Minibinder design against a bacterial GntR family transcriptional regulator

A methionine on one of the target's helices is the most distinctive residue of this site, and in the starting design four hydrophobic binder side chains gather around it. The target is a bacterial GntR family transcriptional regulator, possibly just one domain of it, and the binder has 94 residues. All structures and rankings here come from computed models, so any statement about binding is a prediction.

Target sequence: MIHIDPRDGTPIYRQIIDQVKRMVLTGGLVPGDQVEPVASLAARVHVNPMTVSKAYSALVDAGVLERRRGVGLFVAAAVRRNTRDDREELLDRELRSAAALLVQMQIEEDEAARRLCEHMRDFRVEEGNDHE

Starting binder sequence: SRFRYSPTEYAERLVAEFERQFERLEARGRAGPEVAEALERFRAAVLRALPNPEFVDILAVFVDGDYDEDEDLFEDGEELLRFLDFFKREFIDR

Modelled complex:
């Protein structure tokens, strides 16, 4: 679900783009899913519809969304191949950021790994995932 | 009526916002006359779509908003042109 943090310092249209890409990368949105219409999203998050439209236009230009005439905007069928590379890049970027902080705080690698695994287990319980 | 403005008035207010965006870009040397020409065609397309009441509903969404956000929506004329095309396809040529 898209939410806007005006205090983030990130432009609102960028927040929308990033969150849609994140939902596609993580499987919250899959090819063929319809995104929230411009009017509905703009009203729900109190954002200028032009800002929402700008974000959606950029997502269409990037091949993440595609238009289905008379129906609206959908996650593009081709996004899967691009998503693999983008998912790896997102993961690497987040891990590099965390690693830099851990090194600065002088956290041992074994402790860092233990803490990461603990958080992953906590998130799996909170989400109610049923893994096989 | 639930609308604040007539259909023509909504159309003119929408186009005026894009004209304001263009003027700011032009003042910074980021947009030229090809954008002005595209805005003229866009205005004509918006006016031609007014008989569709669903389109007037969409115009009201865009115009009636009282939003707290940046006034500079586009970085250059090329981005504005692509957005005008997107808007036409998404809301006018549905």
């Amino acid at each position: 679900m898209i939410h806007i943090d005006p205090r983030d310092g990130t432009p609102i249209y960028r927040q929308i783009i990033d969150q849609v890409k994140r939902m596609v990368l993580t499987g919250g949105l899959v090819p063929g899913d319809q995104v929230e219409p411009v009017a509905s999203l703009a009203a729900r998050v109190h954002v200028n519809p032009m800002t929402v439209s700008k974000a959606y236009s950029a997502l269409v230009d990037a091949g993440v969304l595609e238009r289905r005439r008379g129906v609206g905007l959908f996650v593009a069928a081709a996004v899967r191949r691009n998503t693999r590379d983008d998912r790896e890049e997102l993961l690497d970027r987040e891990l590099r950021s965390a690693a830099a902080l851990l090194v600065q705080m002088q956290i041992e690698e074994d402790e860092a790994a233990r803490r990461l695994c603990e958080h992953m287990r906590d998130f799996r319980v909170e989400e109610g995932n049923d893994h096989e | 009526s639930r609308f604040r403005y007539s259909p023509t008035e909504y159309a003119e207010r929408l186009v005026a916002e894009f004209e304001r965006q263009f003027e700011r870009l032009e003042a910074r040397g980021r947009a030229g006359p090809e954008v002005a020409e595209a805005l003229e065609r866009f205005r004509a397309a918006v006016l031609r779509a007014l008989p569709n009441p669903e389109f007037v509903d969409i115009l009201a969404v865009f115009v009636d908003g009282d939003y707290d956000e940046d006034e500079d929506l586009f970085e250059d004329g090329e981005e504005l042109l692509r957005f005008l095309d997107f808007f036409k396809r998404e809301f006018i040529d549905r």

That methionine is the target's Met50, met by the binder's Leu14, Phe18, Phe62 and Leu73. The binder's fourth helix lies along the target's Ser53, Lys54, Tyr56 and Ser57 and reaches Arg67 on a strand. Every replacement below is in the binder. Each mutant is built on the best design so far and compared with it, and its replacements are kept only if it ranks higher.

The first mutant, Phe83Arg with Arg89Glu, ranks far lower, and the model cannot place it reliably on the target. In the starting design, Phe83 rests on the target's Ser53, Lys54 and Ser57, while Arg89 has a backbone hydrogen bond with the target's Arg67. Trading a ring for a positive charge beside Lys54 may be costly, though either replacement could be responsible.

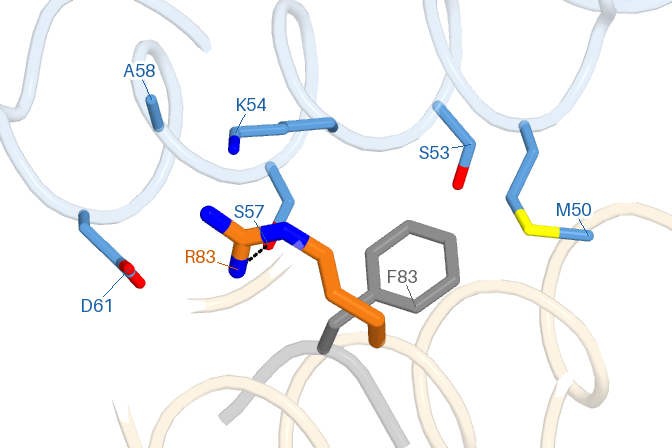
Phe83Arg near the target's Ser53, Lys54 and Ser57, with the old side chain gray, the new one orange and target residues blue. Each close-up shows one of several predicted models, with close polar atoms joined by dashes; the discussion ignores those that don't recur across predictions.

Phe62Val with Phe91Ala ranks much worse, and its position on the target is uncertain. Phe62 had covered the target's Pro49, Met50 and Ser53, and Phe91 had touched Val38. Both replacements shrink an aromatic side chain, probably leaving too little hydrophobic surface to seat the binder.

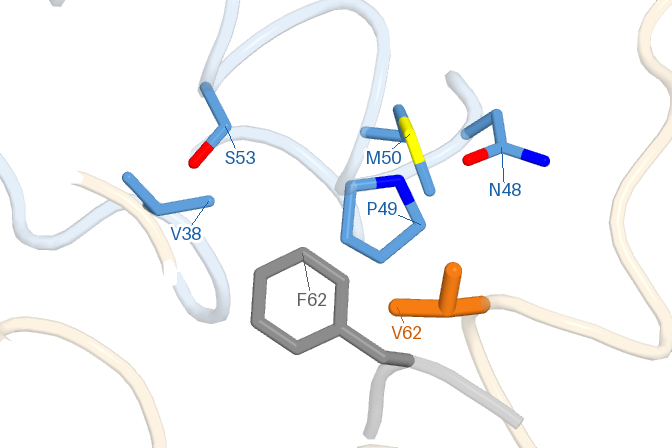
Phe62Val with the target's Pro49, Met50 and Ser53.

With Glu17Asp and Phe83Tyr, the binder ranks higher, and both are carried forward. Asp17 sits against the target's Met50, which Glu17 only grazed. Tyr83 keeps the old ring's contacts and adds a hydrogen bond to the target's Ser53, a natural partner for a hydroxyl. Elsewhere, the binder's Phe74 meets Lys54, its Arg94 bonds backbone to backbone with Gly70, and its Leu73 loses a backbone hydrogen bond with Lys54. The two replacements cannot be credited separately.

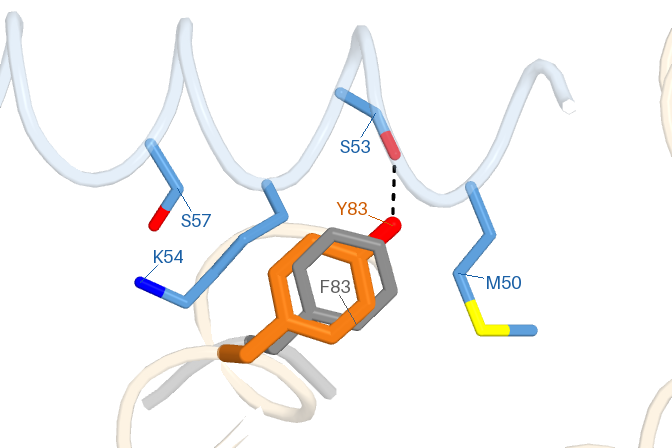
Phe83Tyr beside the target's Ser53, Lys54 and Ser57.

Arg89His with Asp93Ile ranks about level with the best design so far. Both old residues had backbone hydrogen bonds with the target's Arg67, whereas His89 only brushes it and Ile93 only brushes Arg69. The binder's Glu90 also loses its salt bridge to Arg67, and Arg94 its bond to Gly70. So many losses at no evident cost suggest that these polar links are not essential.

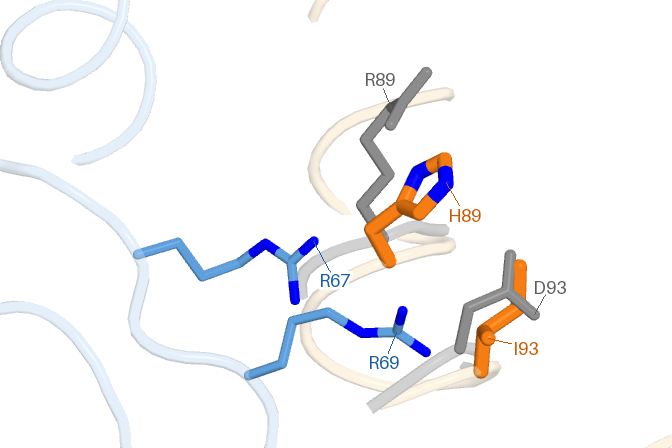
Arg89His and Asp93Ile near the target's Arg67 and Arg69.

The mutant carrying Phe62Asn and Glu79Gln ranks far worse, with no dependable binding arrangement in the model. A small polar amide replaces the ring over the target's Pro49 and Met50, and a neutral amide replaces the acid that paired with Lys54. Either loss could matter.

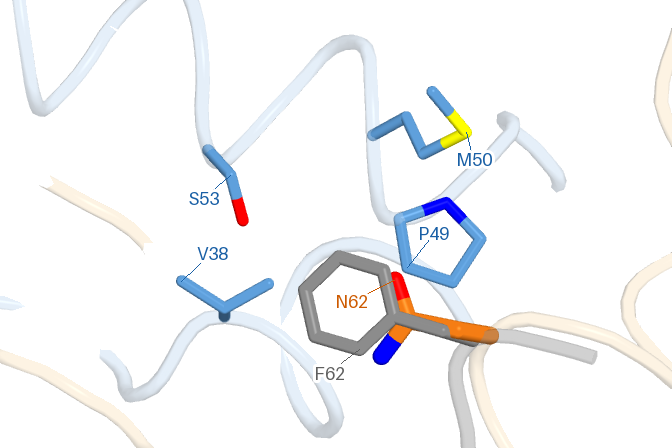
Phe62Asn with the target's Val38, Pro49, Met50 and Ser53.

Arg89Lys plus Glu90Ala ranks much lower. Lys89 lies against the target's Arg67 without the former backbone hydrogen bond, and the binder's Asp93 loses its bond there too. Ala90 gives up both the salt bridge to Arg67 and contact with the target's Leu73. Since similar polar losses were tolerated earlier, the missing contact with Leu73 may be part of the cost.

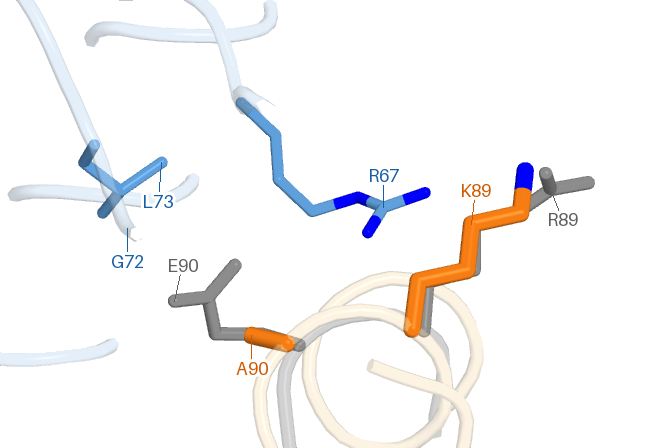
Arg89Lys and Glu90Ala beside the target's Arg67, Gly72 and Leu73.

Arg82Lys with Phe86Arg falls far lower in the ranking and is not docked with confidence. Arg82 had formed a salt bridge with the target's Asp61, which lysine could in principle keep. Phe86 had nestled among the target's Tyr56, Ser57 and Leu73, so a charge in that largely nonpolar spot looks the likelier problem.

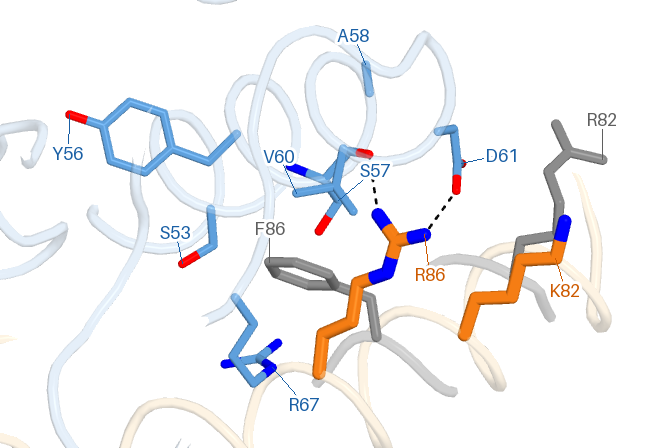
Arg82Lys and Phe86Arg with the target's Tyr56, Ser57, Val60 and Asp61.

Phe86Val with Glu90Gln also ranks far worse, and the modelled complex is unreliable. Valine is hydrophobic but probably too short to span the target's Tyr56 and Leu73 as the ring did. Glutamine meanwhile removes the charge that paired with the target's Arg67.

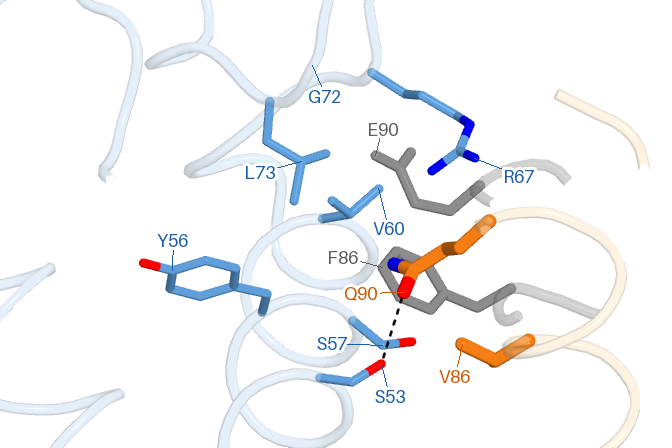
Phe86Val and Glu90Gln near the target's Tyr56, Arg67 and Leu73.

Combining Asp17Glu with Phe74Lys gives a mutant that ranks much lower and has no trustworthy placement. Asp17 had contacted the target's Met50, but glutamate merely restores the starting residue. Suspicion therefore leans toward Lys74, which puts a positive charge where a ring had rested on the target's Lys54.

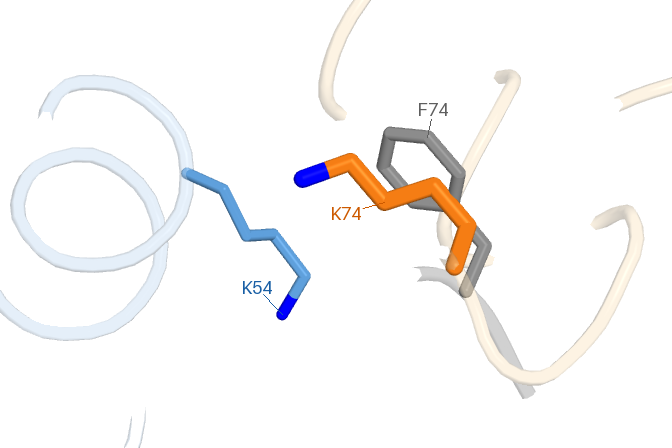
Phe74Lys beside the target's Lys54, with the mutant laid onto the earlier design's pose.

Phe86Ile with Arg94Ile ranks far lower, leaving the model unsure where the binder sits. Arg94 had a backbone link to the target's Gly70, although an earlier mutant lost that link harmlessly. More plausibly, branched isoleucine cannot reproduce the flat ring's fit against the target's Tyr56, Ser57 and Leu73.

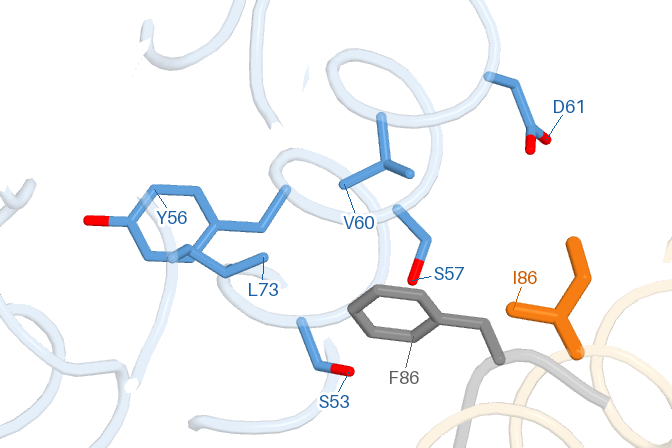
Phe86Ile among the target's Tyr56, Ser57, Val60 and Leu73.

For Leu73Ala with Asp93Glu, the ranking is lower. Binder position 73, in a loop, gains a backbone hydrogen bond with the target's Lys54 but no longer covers Met50. Glu93 finds no lasting partner where Asp93 had bonded with Arg67, and the binder's Tyr67 loses contact with Asn48 and Pro49. The new bond apparently does not make up for the lost packing.

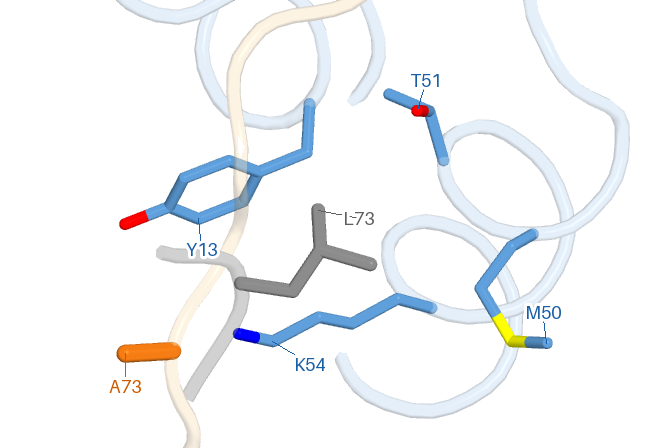
The binder's Leu73Ala near the target's Met50, Thr51 and Lys54.

Leu73Gln with Glu90Asp ranks worse. Gln73 stays on the target's Met50 and adds hydrogen bonds with Thr51 and Lys54, and the binder's Phe74 reaches Met50 too. The shorter Asp90 keeps the salt bridge to Arg67 but leaves the target's Leu73, while the binder's Tyr83 loses Ser57. Here again, added polar bonds seem a poor exchange for nonpolar contact.

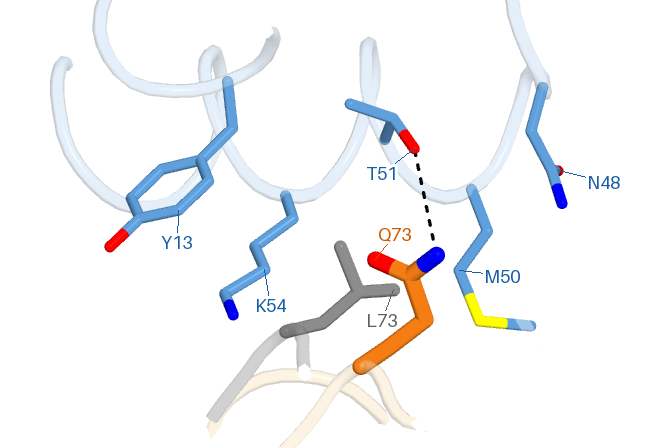
The binder's Leu73Gln with the target's Met50, Thr51 and Lys54.

The pair Tyr67Ser and Phe86Met ranks far worse, and no convincing complex emerges. The binder's Tyr67 had stretched along the target's loop from His46 to Pro49, more than a serine can cover. Flexible methionine may also be a poor substitute for the rigid ring against the target's Tyr56 and Leu73. Every replacement of Phe86 so far has ended this way, though always alongside a second change.

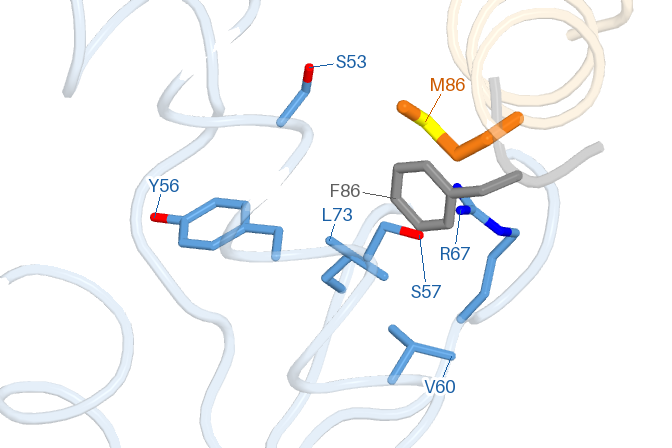
Phe86Met near the target's Tyr56, Ser57, Val60 and Leu73.

Arg89Thr with Phe91Leu ranks much lower, and its docking is doubtful. Arg89 had its backbone hydrogen bond with the target's Arg67, and Phe91 only lightly touched Val38 and Ser53. These modest contacts do not explain so large a drop.

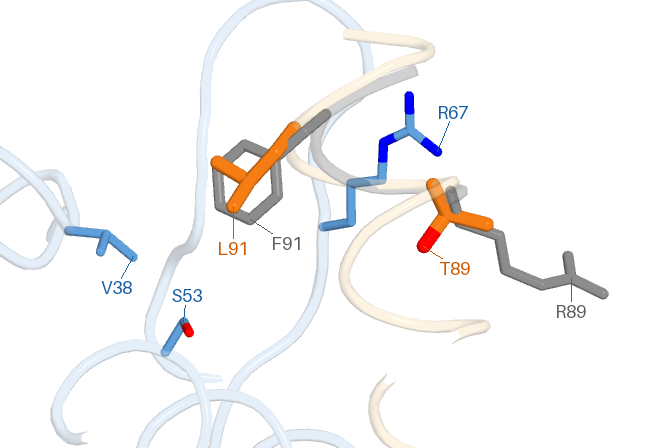
Arg89Thr and Phe91Leu with the target's Val38, Ser53 and Arg67.

Asp17Met with Phe18Leu ranks far higher and becomes the best design so far. Both positions, on the binder's first helix, contact the target's Met50 before and after. What changes is their chemistry: an acid and a ring become two flexible nonpolar side chains, which plausibly fit around a methionine better. The binder's Asp66 also gains a backbone hydrogen bond with Asn48, while its Tyr67 loses Val47 and Pro49. The gain belongs to the pair.

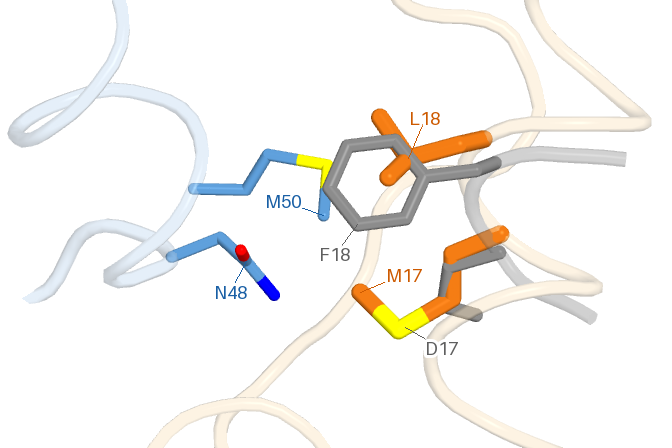
Asp17Met and Phe18Leu beside the target's Asn48 and Met50.

Arg89Val with Arg94His ranks lower. Val89 still leans on the target's Arg67, but the backbone hydrogen bonds to it from binder positions 89, 93 and 94 all disappear. His94 also loses the link to Gly70 and just grazes Arg69. A looser binder tail may be the cause, although similar losses were tolerated before.

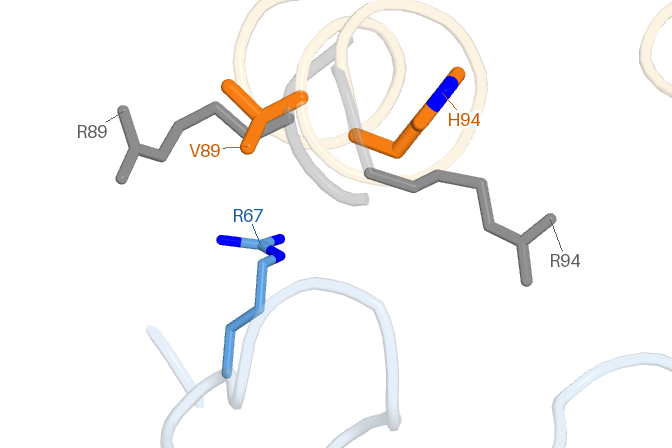
Arg89Val and Arg94His near the target's Arg67.

With Tyr83His and Asp93Trp, the mutant ranks far worse. His83 keeps the hydrogen bond to the target's Ser53, but its smaller ring no longer rests on Lys54. Trp93 gives up the bond with Arg67 and scarcely reaches Arg69. The binder's Met17 leaves Met50, its Leu73 leaves Thr51, and its Phe91 shifts from Ser53 to Val38. Keeping the Ser53 bond is evidently not enough, perhaps because the surrounding packing loosens.

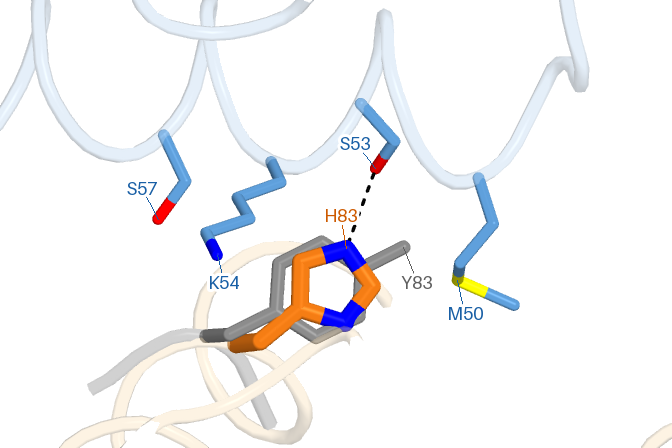
Tyr83His with the target's Met50, Ser53, Lys54 and Ser57.

Glu23Ala with Asp72Pro ranks better, and both are kept. Binder position 23 has no stable target contact either way, and position 72 only skims the target's Tyr13, so contacts do not explain the gain. Alanine may favor the first helix and proline may stiffen the loop, but this is conjecture.

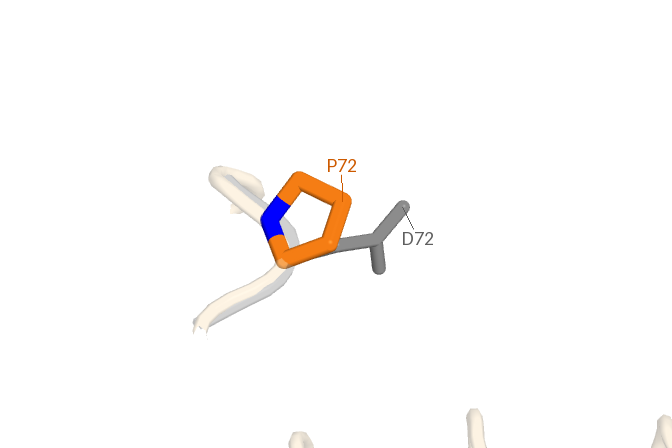
Asp72Pro, with no target residue close enough to be drawn.

Val61Leu with Gly65Ser leaves the ranking essentially unchanged. Leu61 makes only glancing contact with the target's Ala39 and Pro49, where valine had sat snugly. Ser65 adds contact and a backbone hydrogen bond with the target's Asn48, where glycine had no steady partner. The two effects may cancel.

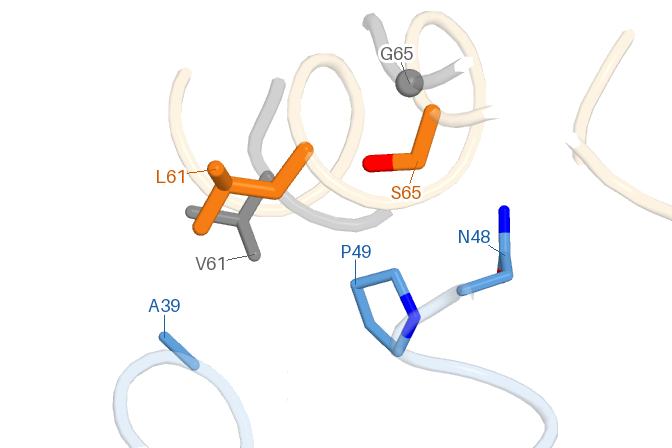
Val61Leu and Gly65Ser near the target's Ala39, Asn48 and Pro49.

The best design overall is the mutant that introduced Glu23Ala and Asp72Pro. It also carries Glu17Met (by way of aspartate), Phe18Leu and Phe83Tyr. It ranks far higher than the starting design, and its interface is predicted with confidence.

Final binder sequence: SRFRYSPTEYAERLVAMLERQFARLEARGRAGPEVAEALERFRAAVLRALPNPEFVDILAVFVDGDYDEDEPLFEDGEELLRYLDFFKREFIDR

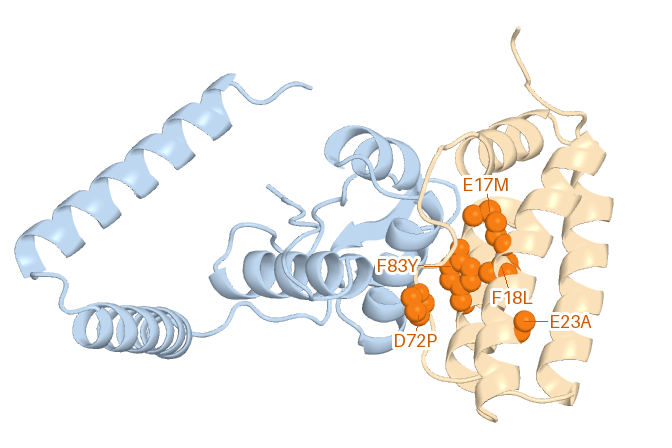
The final complex, with the target pale blue, the binder pale orange and side chains that differ from the start as orange spheres.

The predictions favor a binder that surrounds the target's Met50 with nonpolar side chains: Met17, Leu18, Phe62 and Leu73. Nearby, the binder's Val61 fits Ala39 and Pro49, and its Tyr67 covers Val47 to Pro49. Along the target's helix, the models favor aromatic rings, with Phe74 on Lys54, Tyr83 on Lys54 and hydrogen bonded to Ser53, and Phe86 against Tyr56, Ser57, Val60 and the target's Leu73. Complementary charges border this core, pairing the binder's Glu79, Arg82 and Glu90 with Lys54, Asp61 and Arg67 respectively.

Because replacements came in pairs, the role of any one position is an inference. Still, the predictions argue against giving up the rings at binder positions 62 and 86, placing positive charge beside the target's Lys54, or trading nonpolar packing for extra hydrogen bonds. Polar links from the binder's tail to the target's Arg67 can sometimes be spared, but no mutant that changes the tail ranks higher.